Biochemist: The target is adenine phosphoribosyltransferase from Demequina: MEHVITLADFDTYPDFPVEGILFYDIAPILADPERFRAACDDLMPADAAVDLVVGVDARGFIFAPVVAQALNVGMSMVRKKGKMPGDLLEADATIEYGASELVLNPNGVAGKRVLVIDDVLATGGTARAVADMLHRAGAASVQFSFLMEIEALPGRERLAGYDVHACVSV

The starting minibinder is: MRERLEEIRNMFKGMGKKGLKAAYAYLVYAIEDLLFDVDDGYLPPFSKKTEEILEELFKKLSKFKTWEDYEELVEIIDKMIEEN

Backbone model:
């Protein structure tokens, strides 16, 4: 209960891969049970108004099942195209701004208040495409939690109108 | 690989319209994401020539300050696209 995730919890690698770049590594968060729990706790909304957790390929899958279990709800996956069979919804390419092609199985989404989990909010294109798929699947509401956001990029602006939480900002 | 690099180029240009800070932040993010996808097997390994171009890109990115630097980075990305 006492630990809150900050940038200090990441390993940092100055000048990686190049001079002047500071690389943030989540490995120490994952390896330390206190930090891992703190990250998952911080990703949960304060009011717990969530019926379904959606993890985004690939690193959202690390946190989403833990959050779903803690909230006592199920989860679904947004995956890269070609990774799942079935009757899938596809991301609208006109919404995506450089994002990978993504698909969602809409089973179990209708009427659900959805929490989307991913590791980084960058340009917001991926998140926007995910929201569109969830609305097309009949989600009652969509909110977002990210481990990290990149302040210099317009991701939060792109998600105007949604509840957006980020554990840290860089 | 080529398609990913073309997406990066287009997005980098889009962020350039917002300013040098956004363009820089995007390219750092996009290159890290590219490296992860290669390491994870979602994209093929880099050829030796592509690795050499990436080293050129990293050197320019580390000194990124001006619109001239921005234009040179676009050219380096184009070289990478042509190689793939």
């Amino acid at each position: 209960m006492e630990h809150v995730i900050t940038l200090a919890d990441f390993d940092t690698y100055p000048d990686f891969p190049v001079e002047g770049i500071l690389f943030y590594d989540i490995a120490p968060i994952l390896a330390d049970p206190e930090r891992f729990r703190a990250a998952c706790d911080d990703l949960m909304p304060a009011d717990a108004a969530v019926d379904l957790v959606v993890g985004v390929d690939a690193r959202g899958f690390i946190f989403a099942p833990v959050v779903a279990q803690a909230l006592n709800v199920g989860m679904s996956m947004v995956r890269k195209k070609g990774k799942m069979p079935g009757d899938l919804l596809e991301a609208d390419a006109t919404i995506e701004y450089g994002a990978s092609e993504l698909v969602l199985n809409p089973n179990g989404v209708a009427g659900k208040r959805v929490l989307v989990i991913d590791d980084v909010l960058a340009t917001g294109g991926t998140a926007r495409a995910v929201a569109d798929m969830l609305h097309r699947a009949g989600a009652a509401s969509v909110q977002f939690s990210f481990l990290m956001e990149i302040e210099a990029l317009p991701g939060r602006e792109r998600l105007a109108g949604y509840d957006v939480h980020a554990c840290v900002s860089v | 690989m080529r398609e990913r690099l073309e997406e990066i180029r287009n997005m980098f240009k889009g962020m350039g319209k917002k300013g040098l800070k956004a363009a820089y932040a995007y390219l750092v993010y996009a290159i890290e994401d590219l490296l992860f996808d290669v390491d994870d097997g979602y994209l093929p390994p880099f050829s030796k020539k592509t690795e050499e171009i990436l080293e050129e890109l990293f050197k320019k990115l580390s000194k990124f300050k001006t619109w001239e630097d921005y234009e040179e980075l676009v050219e380096i990305i184009d070289k990478m696209i042509e190689e793939n």

All structures and outcomes here are computed rather than measured, so real binding may differ.

Should I expect p.Lys18Met/p.Ala25Phe to leave binding intact, or change it?

Structural biologist: Leave it about the same, by prediction. Neither the start nor this variant, with hydrophobic replacements in binder helices 1 and 2, can be placed reliably on the target. The start remains the parent sequence, meaning the best design so far.

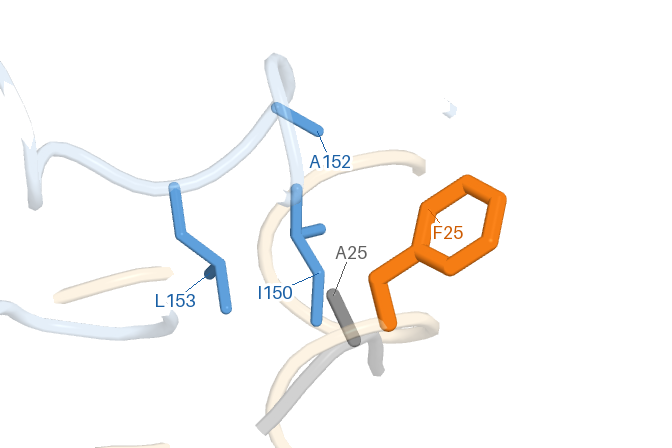
The p.Ala25Phe site with target Ile150, Ala152 and Leu153, showing the old side chain in gray, the new in orange and target residues in blue. These views use one predicted model apiece and draw its polar contacts as dashes; the text counts only contacts that most of the models share.

Biochemist: Which direction does binding move with p.Lys18Tyr?

Structural biologist: Upward, in the prediction. The binder now has a credible placement, with Tyr18 in helix 1 against target Pro154. An aromatic ring plausibly suits the proline's nonpolar face. This becomes the parent sequence.

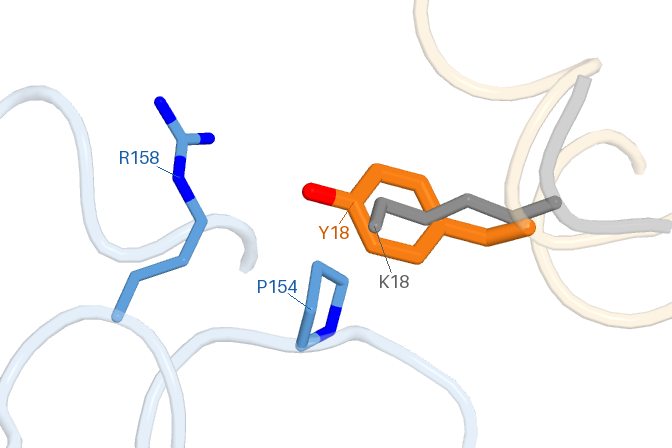
The p.Lys18Tyr site with target Pro154 and Arg158.

Biochemist: Does p.Tyr26Glu improve binding?

Structural biologist: No, predicted binding is far worse. Tyr26 in binder helix 2 rests on target Thr123, and with glutamate the binder has no dependable placement. Burying a charge there may be costly.

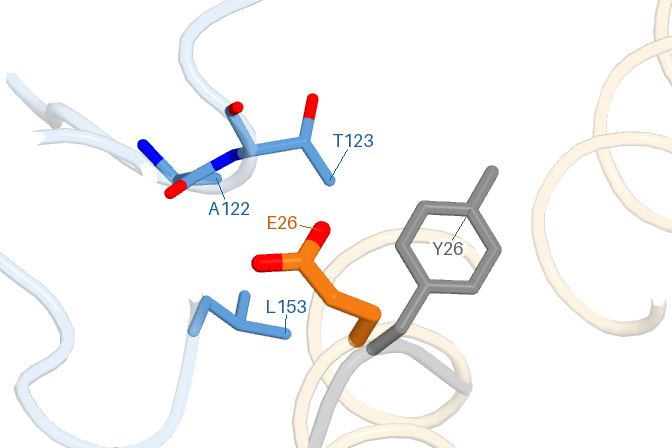
The p.Tyr26Glu variant overlaid on the parent's pose, with target Ala122, Thr123 and Leu153.

Biochemist: Were the binder to carry p.Glu32Asp/p.Tyr42Gln, how would it fare?

Structural biologist: Likely worse than the parent sequence. There, binder Glu32 only grazes the target around Pro17 and Phe23, while the binder's loop residue Tyr42 lies against target Lys80 and Lys83. The variant's placement is uncertain, and either the shorter acid or the lost ring could be responsible.

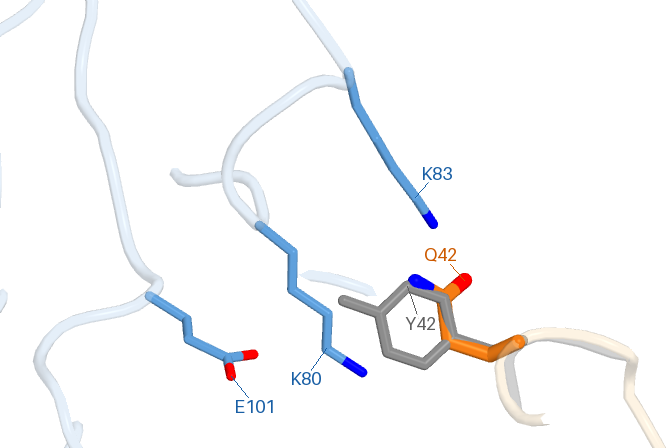
The p.Tyr42Gln site overlaid on the parent's pose, with target Lys80, Lys83 and Glu101.

Biochemist: Should I expect p.Asp33Arg/p.Phe58Lys to change binding?

Structural biologist: Yes, greatly for the better in the prediction, and both mutations carry forward. Binder Asp33 has no stable partner, whereas Arg33 sits near the similarly charged target Arg59. In helix 3, Lys58 touches target Val18 as phenylalanine does. Binder Phe36 gains target Phe16, but contacts with target Ala152, Val120 and Lys80 are lost. These changes don't readily explain the gain.

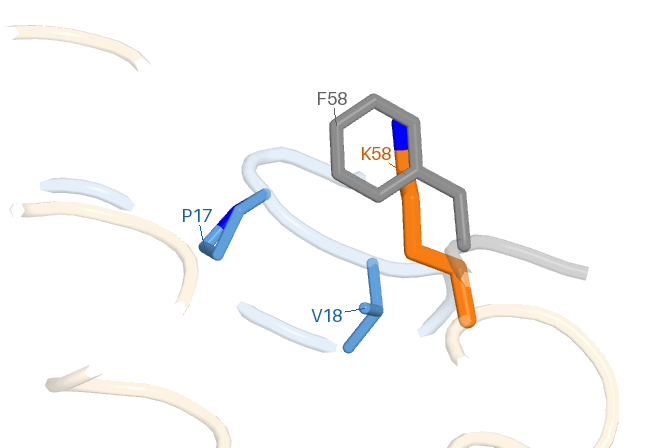
The p.Phe58Lys site with target Pro17 and Val18.

Biochemist: Which way does binding move with p.Ile31Ala/p.Leu35Lys?

Structural biologist: Downward, as modelled. These helix 2 positions still touch target Pro17 and Phe16, respectively. Alanine offers less surface and lysine brings charge to a nonpolar loop, so either may be the poorer match.

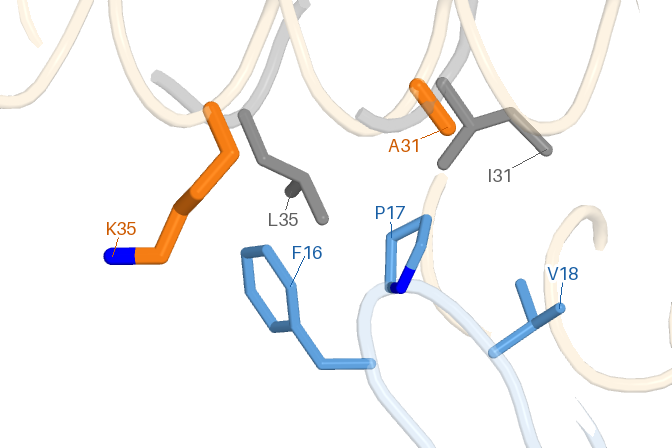
The p.Ile31Ala/p.Leu35Lys sites with target Phe16, Pro17 and Val18.

Biochemist: Does p.Tyr26Ile/p.Glu32Trp improve binding?

Structural biologist: No, it makes predicted binding much worse. Binder Ile26 keeps target Thr123 and adds Leu153; binder Trp32 keeps target Pro17 and Phe23 and adds Phe16 and Arg59. Binder Tyr29 regains target Val120, while binder Met11 leaves Thr123. The cause is unclear, but more contact need not mean a better fit.

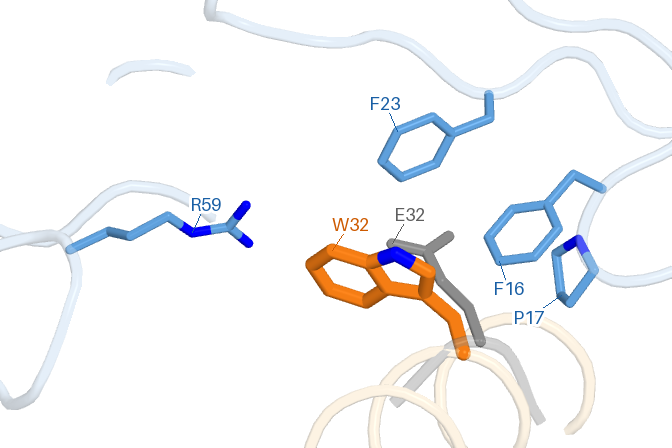
The p.Glu32Trp site with target Phe16, Pro17, Phe23 and Arg59.

Biochemist: How would a binder carrying p.Asn10Glu/p.Lys65Gly fare?

Structural biologist: Likely on par with the parent sequence, which stays. Binder position 10 leans on target Tyr97 as either amide or acid, and loop position 65 has no lasting target contact either way.

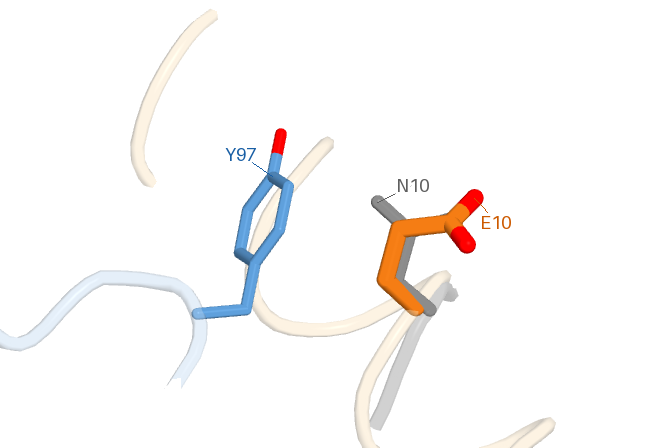
The p.Asn10Glu site with target Tyr97.

Biochemist: Should p.Gly14Glu/p.Tyr18Arg leave binding intact, or change it?

Structural biologist: Leave it intact, by prediction, and neither mutation is kept. Binder position 14 still lacks a steady partner. Arg18 retains target Pro154 and forms a salt bridge with Glu157. Binder Asp37 pairs with target Lys80, but binder Met15 loses target Thr123, so gains and losses may cancel.

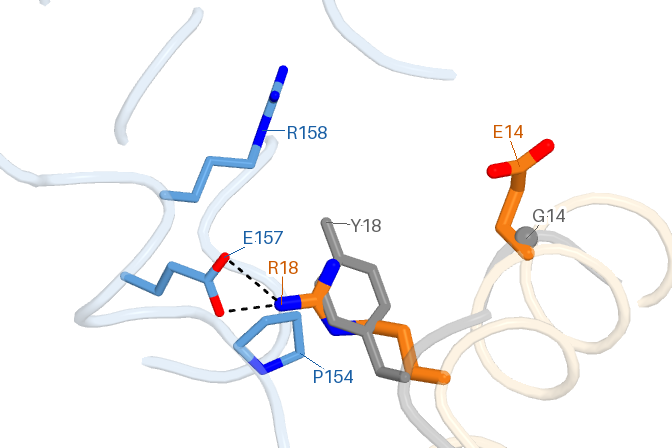
The p.Gly14Glu/p.Tyr18Arg sites with target Pro154, Glu157 and Arg158.

Biochemist: Which direction does binding take with p.Val28Glu/p.Leu73Val?

Structural biologist: Sharply downward in the prediction, with no reliable placement. Binder Val28 nestles against target Pro17 and Ile21, where a carboxylate is probably unwelcome. Leu73 in binder helix 4 has no steady target contact, though changing it could affect the fold.

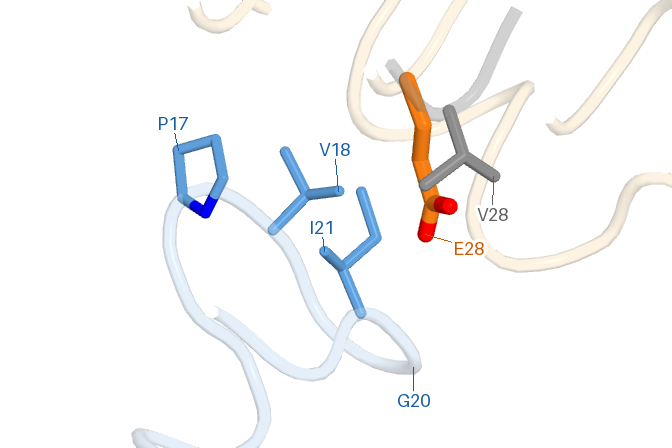
The p.Val28Glu site with target Pro17, Val18, Gly20 and Ile21.

Biochemist: Does p.Met11Glu improve binding?

Structural biologist: No, it's predicted to be roughly neutral, so the parent sequence stands. Met11 in binder helix 1 lies against target Tyr97 and Thr123, which glutamate only brushes. That packing seems dispensable.

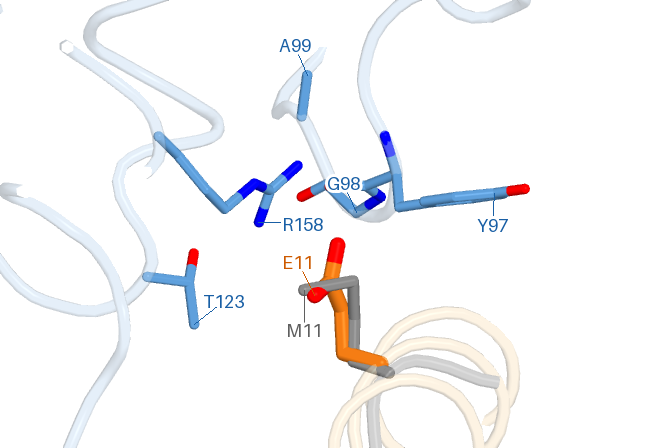
The p.Met11Glu site with target Tyr97, Gly98, Ala99, Thr123 and Arg158.

Biochemist: Were the binder to carry p.Asn10Trp/p.Ser62Lys, how would it compare?

Structural biologist: Likely level with the parent sequence, which is retained. Binder Trp10 keeps target Tyr97, Lys62 adds a salt bridge to that position's contact with target Glu19, and binder Asp37 pairs with target Lys80. Such bridges may only repay the cost of shedding water.

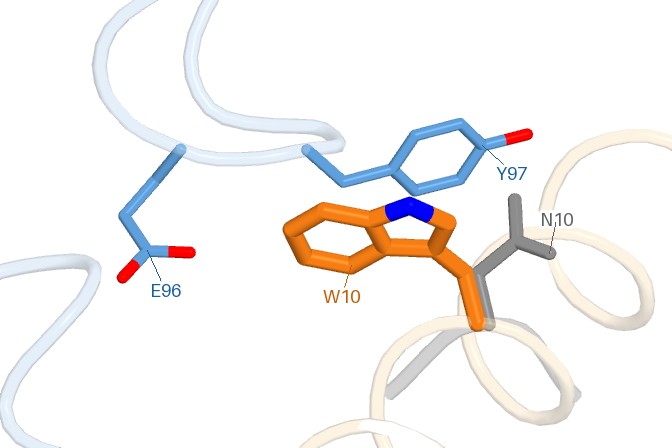
The p.Asn10Trp site with target Glu96 and Tyr97.

Biochemist: Should I expect p.Lys21Tyr/p.Val28Leu to preserve binding, or change it?

Structural biologist: Change it, much for the worse, as modelled. In the parent, binder Lys21 skims target Ala152 and binder Val28 meets target Pro17 and Ile21. The variant has no convincing placement. Added bulk on helix 2 may be the trouble, but this trial cannot say at which site.

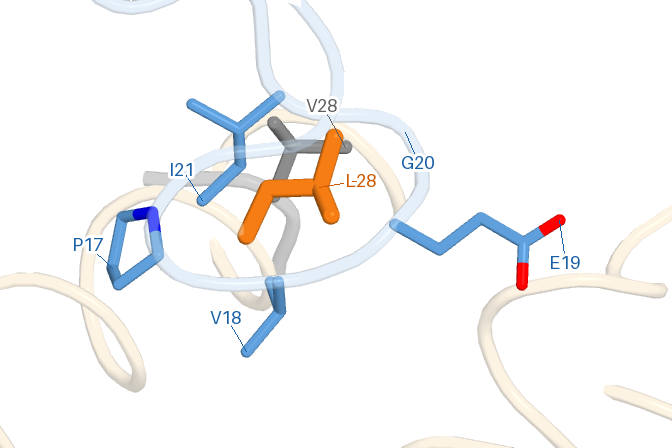
The p.Val28Leu site with target Pro17, Val18, Glu19, Gly20 and Ile21.

Biochemist: Which direction does binding move with p.Met11Glu/p.Gly14Glu?

Structural biologist: Upward, by prediction, giving a new parent sequence. Where methionine only packs, binder Glu11 hydrogen-bonds to target Thr123 and forms a salt bridge with Arg158. Binder Glu14 reaches target Tyr97, which glycine does not. Binder Asp37 also gains target Lys80, and binder Tyr42 gains target Lys83 and Glu101. Since p.Met11Glu alone is neutral, as is p.Gly14Glu alongside p.Tyr18Arg, the glutamates may work together.

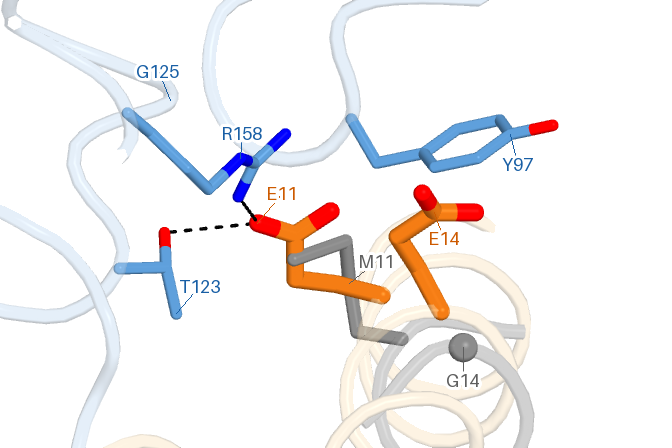
The p.Met11Glu/p.Gly14Glu sites with target Tyr97, Thr123, Gly125 and Arg158.

Biochemist: Does p.Glu7Gln/p.Lys58Trp improve binding?

Structural biologist: No, computed binding is far worse. Binder Gln7 keeps target Gly98 and Ser100 and removes a like-charge pairing with Glu101, which looks harmless. Binder Trp58 extends from target Val18 to Ile21, while binder Val28, Ile31 and Glu32 all lose target Pro17. The large ring may dislodge that loop, although neither mutation is tested alone.

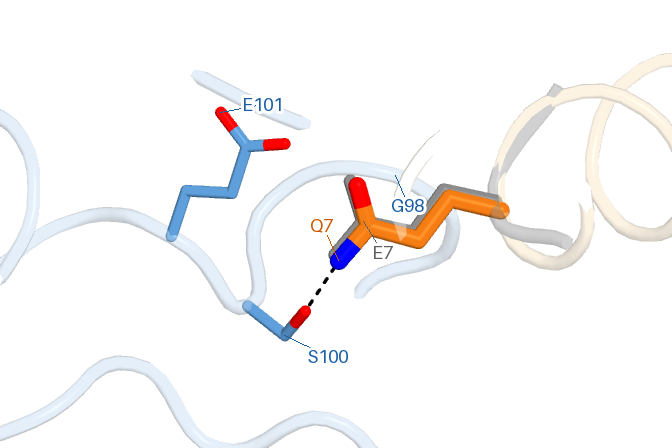
The p.Glu7Gln site with target Gly98, Ser100 and Glu101.

Biochemist: How would the binder fare with p.Met15Trp/p.Glu32Ser?

Structural biologist: Likely far worse than the parent sequence. Binder Trp15 trades target Leu153 for Arg158, and binder Glu11 loses its hydrogen bond to target Thr123. Binder Ser32 gives up target Phe23 and scarcely reaches Pro17. Crowding at one site or a gap at the other could account for it.

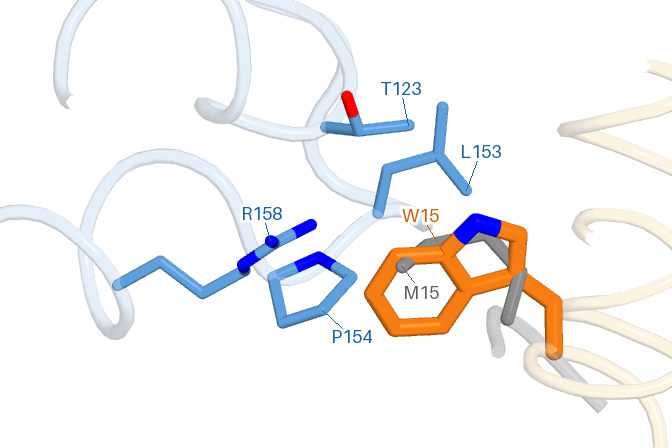
The p.Met15Trp site with target Thr123, Leu153, Pro154 and Arg158.

Biochemist: Should I expect p.Ala22Met to leave binding intact, or change it?

Structural biologist: Change it, with a large predicted loss. Ala22 in binder helix 2 lightly touches target Ala152 and Leu153. Methionine reaches target Pro154, but binder Glu11 loses its hydrogen bond to target Thr123, and binder Met15 leaves Thr123 and Leu153. The longer side chain probably wedges helix 1 away.

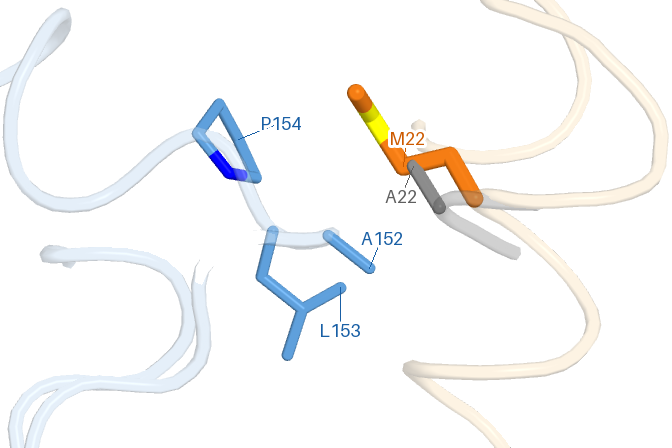
The p.Ala22Met site with target Ala152, Leu153 and Pro154.

Biochemist: Which way does binding move with p.Val28Leu/p.Asp37Asn?

Structural biologist: Downward, in the prediction. Binder Leu28 keeps target Ile21 but exchanges Pro17 for Gly20, and neighboring contacts shift, with binder Glu32 losing target Phe23. Uncharged binder Asn37 cannot keep the salt bridge to target Lys80. Either mutation could contribute.

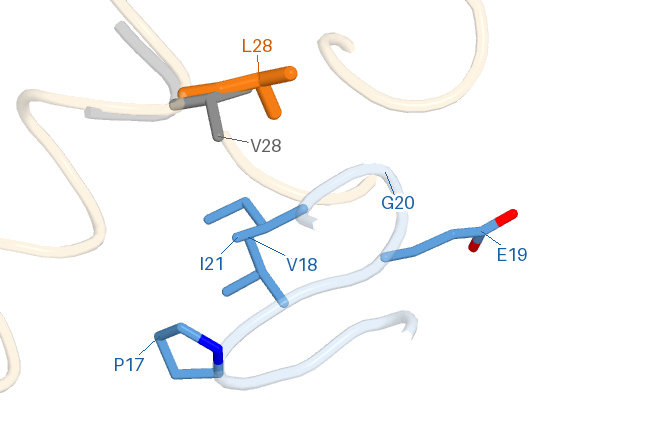
The p.Val28Leu site with target Pro17, Val18, Glu19, Gly20 and Ile21.

Biochemist: Which design comes out best overall?

Structural biologist: The one carrying p.Met11Glu/p.Gly14Glu/p.Lys18Tyr/p.Asp33Arg/p.Phe58Lys. It is predicted to bind far better than the start, with a confidently modelled interface. Its sequence is: MRERLEEIRNEFKEMGKYGLKAAYAYLVYAIERLLFDVDDGYLPPFSKKTEEILEELKKKLSKFKTWEDYEELVEIIDKMIEEN

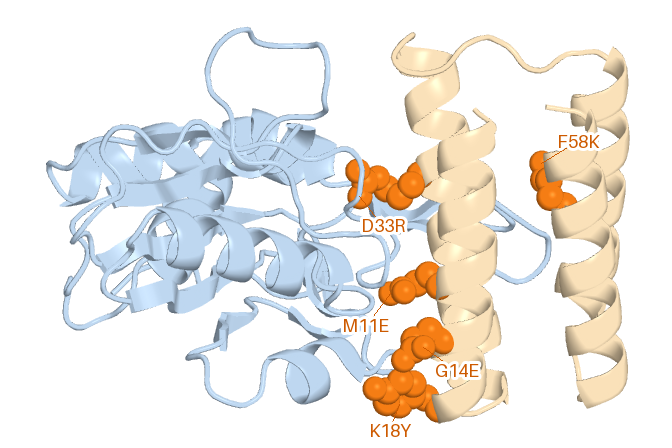
The whole final complex, with the target pale blue, the binder pale orange and side chains that differ from the start as orange spheres.

Biochemist: What does this target want from a binder?

Structural biologist: The predictions favor close nonpolar packing with polar contacts around it. On binder helix 2, hydrophobic Val28, Ile31, Leu35 and Phe36 join Tyr24 and Glu32 to cover target Phe16, Pro17, Ile21 and Phe23. Aromatic binder Tyr26 and Tyr29 meet the target around Thr123 and Val120. On helix 1, Met15 and Tyr18 cover target Pro154, though arginine may also serve at binder position 18.

Among charged binder residues, the predictions favor Glu11 with Glu14, facing target Thr123, Arg158 and Tyr97, and Arg33 with Lys58, for reasons the contacts leave open. The best design also keeps an acid at position 37, opposite target Lys80.

The clearest things to avoid are bulk at binder position 22 and an acid at 26. Paired mutations also argue, less directly, against enlarging or charging Val28, replacing Glu32, or putting tryptophan at 15 or 58. An added contact seems of little use when it displaces the packing around target Pro17 or Thr123.